# Mutating a nanobody against HisH

The starting design is a 119-residue nanobody that sets all three CDR loops and part of its framework against HisH, a subunit of imidazole glycerol phosphate synthase from Oceanobacillus iheyensis.

Target: MIAIIDYGAGNIKSLQFALDKLNKHSIVTTEAAEIKQADSIILPGVGAFKDAMEAIRQLQLDSVIQEEAQKGKPILGICLGMQLFYEQSLENGDWEGLGLLKGSIKRISGEVKVPHMGWNTLDIQQASPLFDSKLENPYVYFVHSYAVSSFEENTLLASSQYGQLIPAIVQKGNITGMQFHPEKSGEFGIELLKRYEEMIR

Starting design: EVQLVESGGGLVQPGGSLTLSCAASGFTLEFYGTAWYRQAPGKKRELVAGINNDGSTFYMDSVKGRFTISRDNAKNSVYLQMNSLRAEDTAVYYCATDLLRGGQLEDVWGQGTLVTVSS

The two are predicted to dock like this:
Amino acid sequence: MIAIIDYGAGNIKSLQFALDKLNKHSIVTTEAAEIKQADSIILPGVGAFKDAMEAIRQLQLDSVIQEEAQKGKPILGICLGMQLFYEQSLENGDWEGLGLLKGSIKRISGEVKVPHMGWNTLDIQQASPLFDSKLENPYVYFVHSYAVSSFEENTLLASSQYGQLIPAIVQKGNITGMQFHPEKSGEFGIELLKRYEEMIR
Amino acid sequence: EVQLVESGGGLVQPGGSLTLSCAASGFTLEFYGTAWYRQAPGKKRELVAGINNDGSTFYMDSVKGRFTISRDNAKNSVYLQMNSLRAEDTAVYYCATDLLRGGQLEDVWGQGTLVTVSS
């Protein structure tokens, strides 16, 4: 059973549809008991970092997520959900995140249009069961104005180039993040989700 | 009300050409990424090509060199020029955009336009 945390943001319907294609049962929940009983957690999100963290704290889910992560429960963060794993975001201020991953979030820089909105390729940075050593048509769908700007280099599995290096897939133990939306990334994105689900069994 | 409408499908012989159009209303296409998908009878819907908010384009290997995507911001439309058509290009073609509205990422799909490549 996969618990999808619904703090009022994210693309949950498309995510559940993608999981259904993989024959994976999911529940959408804000209940700590259901999150604790689940085999794995998905933290989705789009929108503002501050608003998401406030919603999570108002629901008292921050401690539950942190505790389940410390226990080794697999956790996948998608788009904003990945960014919430970090210690800090400078999105319209200076905000504390969940602190599951060391590092910070800053606005995408360089001479590029912001937001990064549309399709881009993944570049492999480390070997992983998530993908083959050579990628075929590795296009994934991005929608974000802020990106991981400092991070532990050994957590970076895949990146994209958009004005700067964009950490696209990160992993530290049971904690995995995808800056793009695999549920909106066609067959390549579905294959990433399939491999993720196989990896965390 | 937001809407995408495809047009330009039809019957064409192998080696022929068609131009598909995707016209948007209720939102500005320029600010989003838009992609073309296709679904042949009995097959899964597959990504074909796309154009990003910054104007960059991409193509799946099966159509590279034969298809060209473009956008006309003044007409709020995206086009797919299909050349050197093959029988395996027969499908219903859809355009789709993901909108960010009210803190949610929402799919917008057209109803599709049929392309038949037949000798």

Numbering runs sequentially along each chain, without an antibody scheme. The binder's Ala35, Leu47, Asn52 and Phe58 surround target Trp119, while its Asn53 hydrogen-bonds to the nearby target backbone. In CDR3, Asp98 and Asp107 form salt bridges with target Lys184, and Leu105 rests against target Asn11, Val143, His181 and Lys184.

Every structure and outcome here is computed, with nothing measured at the bench. Residues below are the binder's unless marked as the target's.

## Asparagine 53 to aspartate, leucine 105 to aspartate

Q: Do these mutations improve predicted binding?

A: No, they make it worse. In CDR2, Asp53 trades its backbone hydrogen bonds for a salt bridge to target Lys113. Asp105 leaves target Val143 and His181 to hydrogen-bond with target Lys13 and Ser14. Either trade could be responsible.

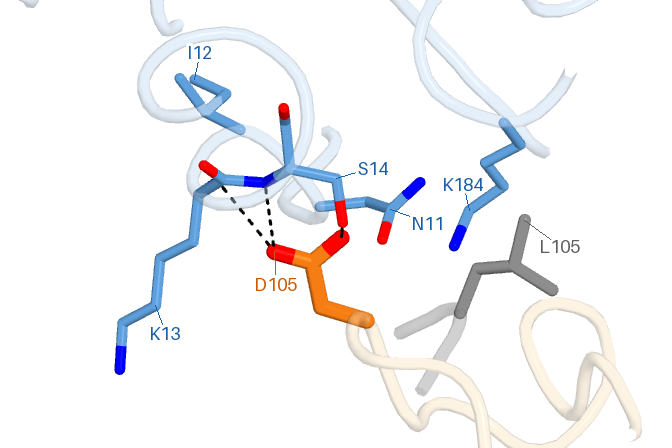
Leucine 105 to aspartate near target Lys13 and Ser14, with the old binder overlaid on the new pose (old side chain gray, new orange, target blue). Each close-up shows one of several predicted models, with close polar atoms joined by dashes; the text counts only contacts that most of the models share.

## Alanine 35 to asparagine

Q: Would asparagine here make the binder better?

A: Probably not; it looks far worse. Ala35 in CDR1 sits against target Trp119, whereas Asn35 only grazes it. A larger, polar group may fit poorly beside that ring.

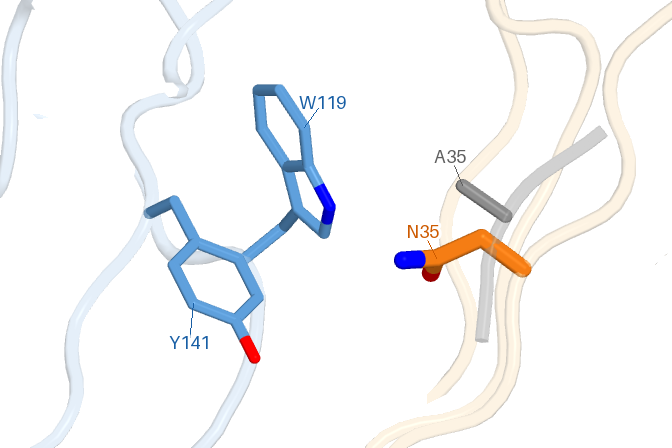
Alanine 35 to asparagine beside target Trp119 and Tyr141.

## Alanine 35 to isoleucine, aspartate 107 to glutamate

Q: Is this pair likely to harm binding?

A: Yes, the predicted harm is large. Ile35 still meets target Trp119, and Glu107 keeps the salt bridge to target Lys184, so the contacts leave the loss unexplained.

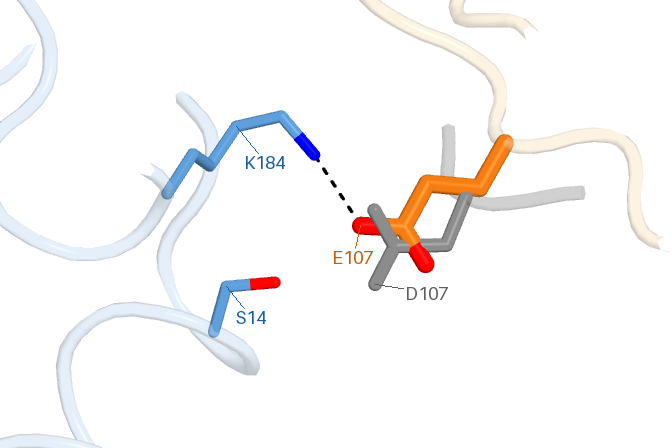
Aspartate 107 to glutamate near target Ser14 and Lys184.

## Glutamine 104 to isoleucine

Q: True or false: this mutation changes predicted binding very little.

A: True. This CDR3 position gives up a hydrogen bond to the backbone of target Gly8 and merely brushes target Val46, suggesting that the bond is dispensable. The starting design remains the running best.

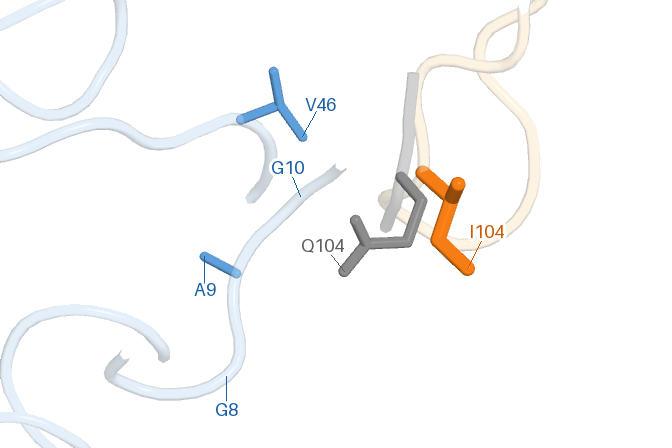
Glutamine 104 to isoleucine near target Gly8 and Val46.

## Glycine 103 to aspartate

Q: Is this candidate predicted to bind less or more avidly than the running best?

A: More avidly, and it becomes the running best. Gly103 hardly reaches the target, whereas Asp103 leans on target Ala9 and forms a backbone-to-backbone hydrogen bond with target Gly10. Replacing flexible glycine may help settle CDR3.

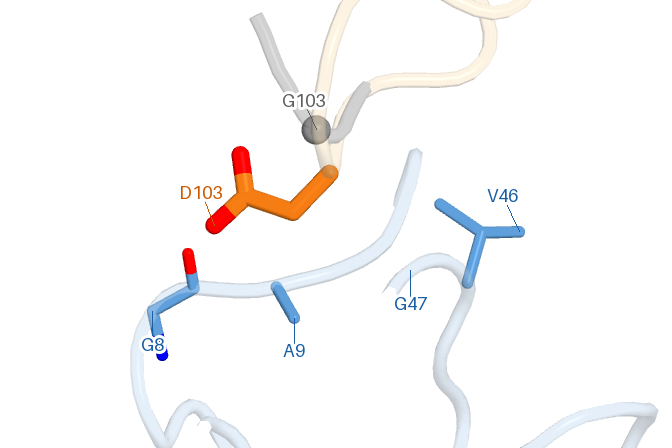
Glycine 103 to aspartate beside target Ala9 and Val46.

## Phenylalanine 58 to leucine, aspartate 98 to tyrosine

Q: How would you describe this pair's predicted impact on binding?

A: Negative, most likely. Leu58 still meets target Trp119 and Tyr139, but without an aromatic ring. Tyr98 stays against target Tyr141 and Lys184, but without the salt bridge. The two effects cannot be separated.

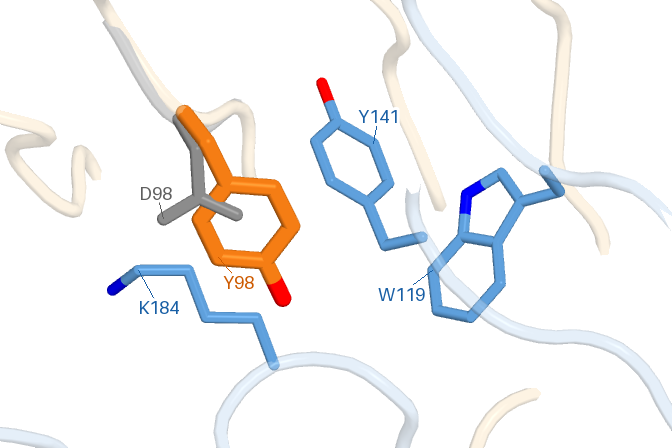
Aspartate 98 to tyrosine near target Trp119, Tyr141 and Lys184.

## Aspartate 98 to glutamate

Q: Does glutamate improve predicted binding?

A: No, it is roughly neutral and is not kept. The longer acid preserves both the packing with target Tyr141 and the salt bridge to target Lys184.

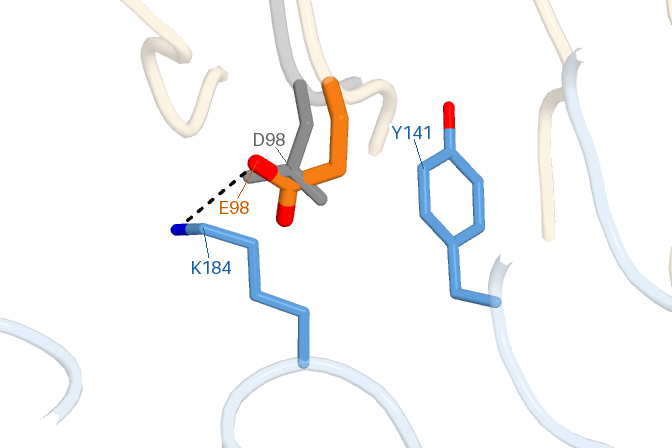
Aspartate 98 to glutamate beside target Tyr141 and Lys184.

## Phenylalanine 31 to aspartate, aspartate 98 to isoleucine

Q: Would these mutations make the binder better?

A: Probably, yes, and both are carried forward. Position 31 only skims target Met117, before and after, though neighboring Glu30 gains a backbone hydrogen bond to target Lys113. Ile98 loses the salt bridge but still lies against target Tyr141 and Lys184, whose ring and hydrocarbon stem may suit it. Neither mutation can take sole credit.

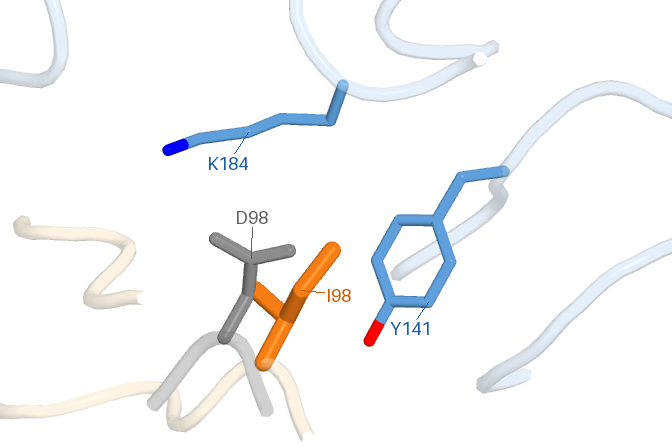
Aspartate 98 to isoleucine beside target Tyr141 and Lys184.

## Asparagine 52 to histidine, isoleucine 98 to tryptophan

Q: Are these mutations likely to harm binding?

A: Yes, predicted binding is far worse. Both enlarge residues already touching the target, so crowding is plausible, but the complex cannot be modelled reliably enough to read new contacts.

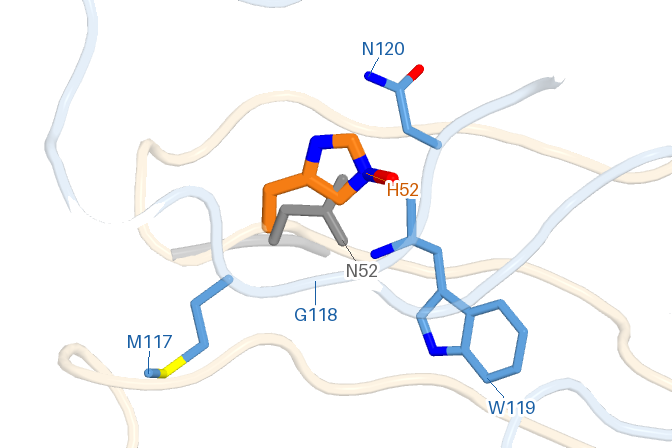
Asparagine 52 to histidine near target Gly118 and Trp119.

## Asparagine 52 to phenylalanine, aspartate 103 to histidine

Q: True or false: this pair changes binding very little.

A: False; predicted binding deteriorates sharply. Phe52 still touches target Gly118 and Trp119 but cannot make asparagine's hydrogen bond to the latter's backbone. Asn53 also loses its backbone bond to target Met117. His103 makes only glancing contact, yet may share the blame.

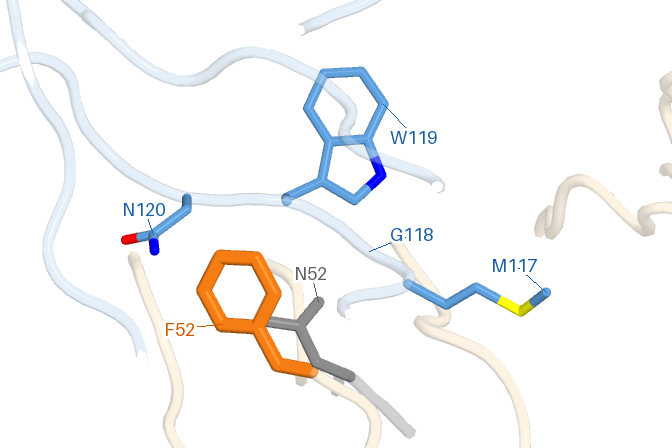
Asparagine 52 to phenylalanine near target Gly118, Trp119 and Asn120.

## Glycine 33 to alanine

Q: Should we expect this candidate to bind less or more avidly?

A: More avidly, by prediction, so it becomes the running best. Ala33 extends glycine's light contacts to target Trp119 and Tyr141, and Asn53 regains a backbone hydrogen bond to target Lys113. The methyl may fill a small gap or steady CDR1.

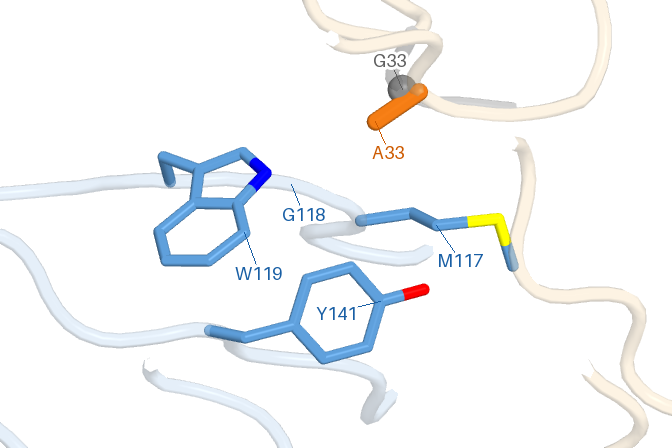
Glycine 33 to alanine among target Met117, Gly118, Trp119 and Tyr141.

## Aspartate 54 to isoleucine

Q: What is this mutation's expected impact on binding?

A: Negative, most likely. Ile54 presses against target Lys113 and Tyr162, which Asp54 scarcely reaches, but Asn53 loses its backbone hydrogen bonds to target Lys113 and Met117. The added packing apparently fails to compensate.

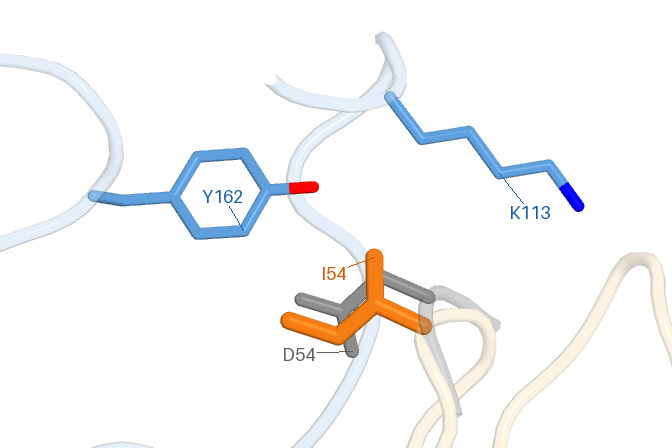
Aspartate 54 to isoleucine beside target Lys113 and Tyr162.

## Leucine 105 to phenylalanine

Q: Does phenylalanine improve predicted binding?

A: No, it is roughly neutral, and leucine stays. Both side chains contact target Asn11, Val46, Val143, His181 and Lys184, so this patch seems to accept either hydrophobic shape.

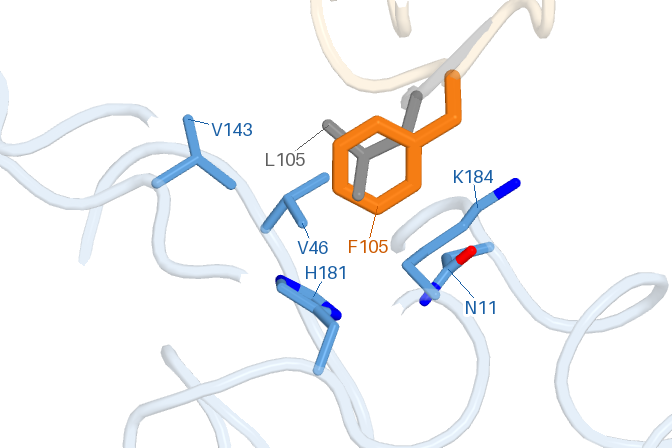
Leucine 105 to phenylalanine among target Val46, Val143 and His181.

## Aspartate 103 to valine

Q: Would valine make the binder better?

A: Probably not; it looks unchanged, and aspartate stays. Val103 keeps the contact with target Ala9, adds target Val46, and bonds through its backbone to target Gly10. Aspartate's advantage over glycine therefore seems not to require charge.

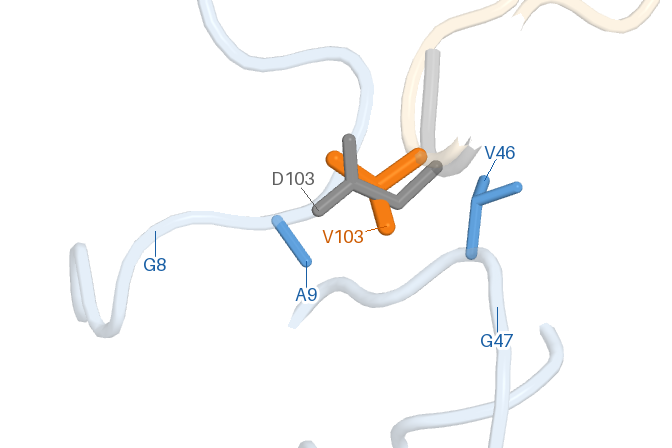
Aspartate 103 to valine beside target Ala9 and Val46.

## Leucine 105 to glycine

Q: Is glycine here likely to harm binding?

A: Yes, harm is predicted. Leucine's packing disappears, leaving a backbone hydrogen bond to target Asn11. Since phenylalanine is tolerated, hydrophobic bulk appears to matter here.

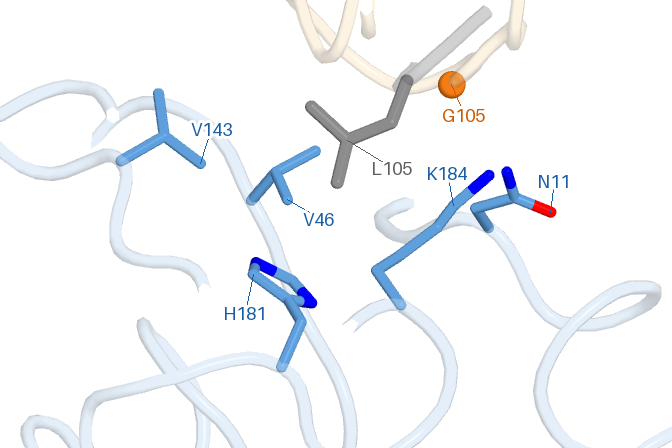
Leucine 105 to glycine near target Asn11, Val143 and His181.

## Glycine 102 to aspartate, glutamine 104 to isoleucine

Q: True or false: these mutations change predicted binding very little.

A: True, and neither is kept. Position 102 has no lasting target contact either way. Ile104 drops glutamine's hydrogen bond, now to the backbone of target Gly10, again at little apparent cost.

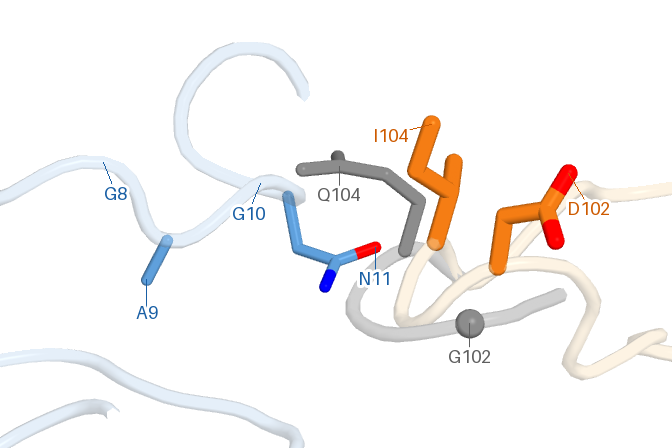
Glycine 102 to aspartate and glutamine 104 to isoleucine near target Gly10 and Asn11.

## Tyrosine 32 to alanine, asparagine 52 to glycine

Q: Is this candidate predicted to bind less or more avidly than the running best?

A: Less avidly. Ala32 retains little of tyrosine's contact with target Met117, while Gly52 loses the packing and hydrogen bond at target Trp119. Either loss may outweigh a new salt bridge from Asp31 to target Lys113.

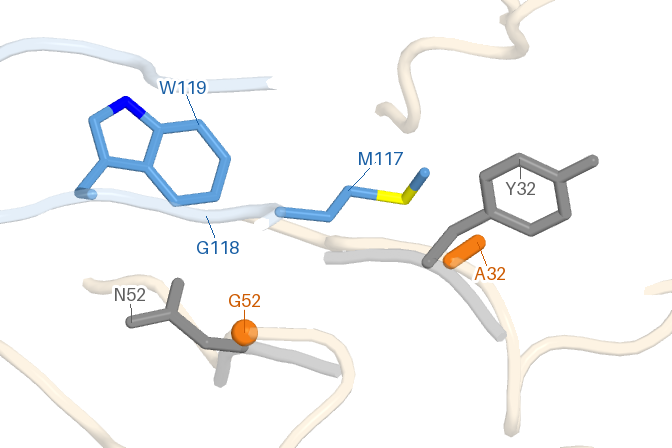
Tyrosine 32 to alanine and asparagine 52 to glycine near target Met117 and Trp119.

## What this target wants

The overall best design: EVQLVESGGGLVQPGGSLTLSCAASGFTLEDYATAWYRQAPGKKRELVAGINNDGSTFYMDSVKGRFTISRDNAKNSVYLQMNSLRAEDTAVYYCATILLRGDQLEDVWGQGTLVTVSS

It carries glycine 103 to aspartate, phenylalanine 31 to aspartate, aspartate 98 to isoleucine and glycine 33 to alanine. Its interface is confidently modelled, and its predicted binding is far better than the starting design's.

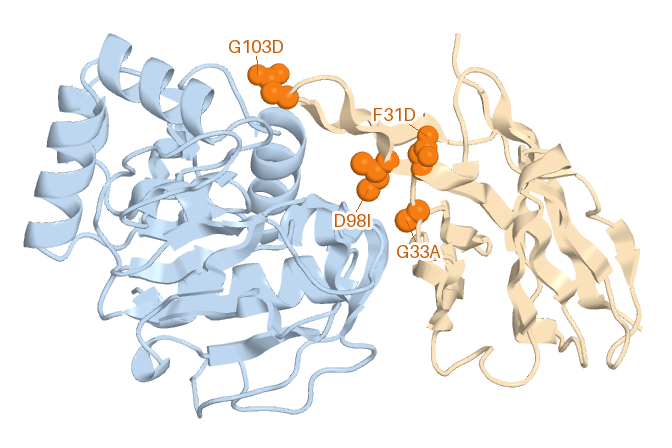
The final complex, with the target pale blue, the binder pale orange and the mutated side chains as orange spheres.

Along the target strand bearing Met117 and Trp119, the predictions favor hydrogen-bonding asparagines at binder positions 52 and 53, flanked by packing from Tyr32, Leu47 and Phe58, although none of these is tested alone. They also favor small alanines at 33 and 35.

In CDR3, they favor leucine or phenylalanine at 105, and aspartate or valine over glycine at 103. Target Lys184 keeps an acidic partner at binder position 107, while 98 can be isoleucine, at least alongside Asp31. Positions 102 and 104 seem tolerant.

The predictions argue against enlarging Ala35, replacing Asn52, removing the hydrophobic side chain at 105, or adding packing at 54 at the expense of Asn53's backbone hydrogen bonds.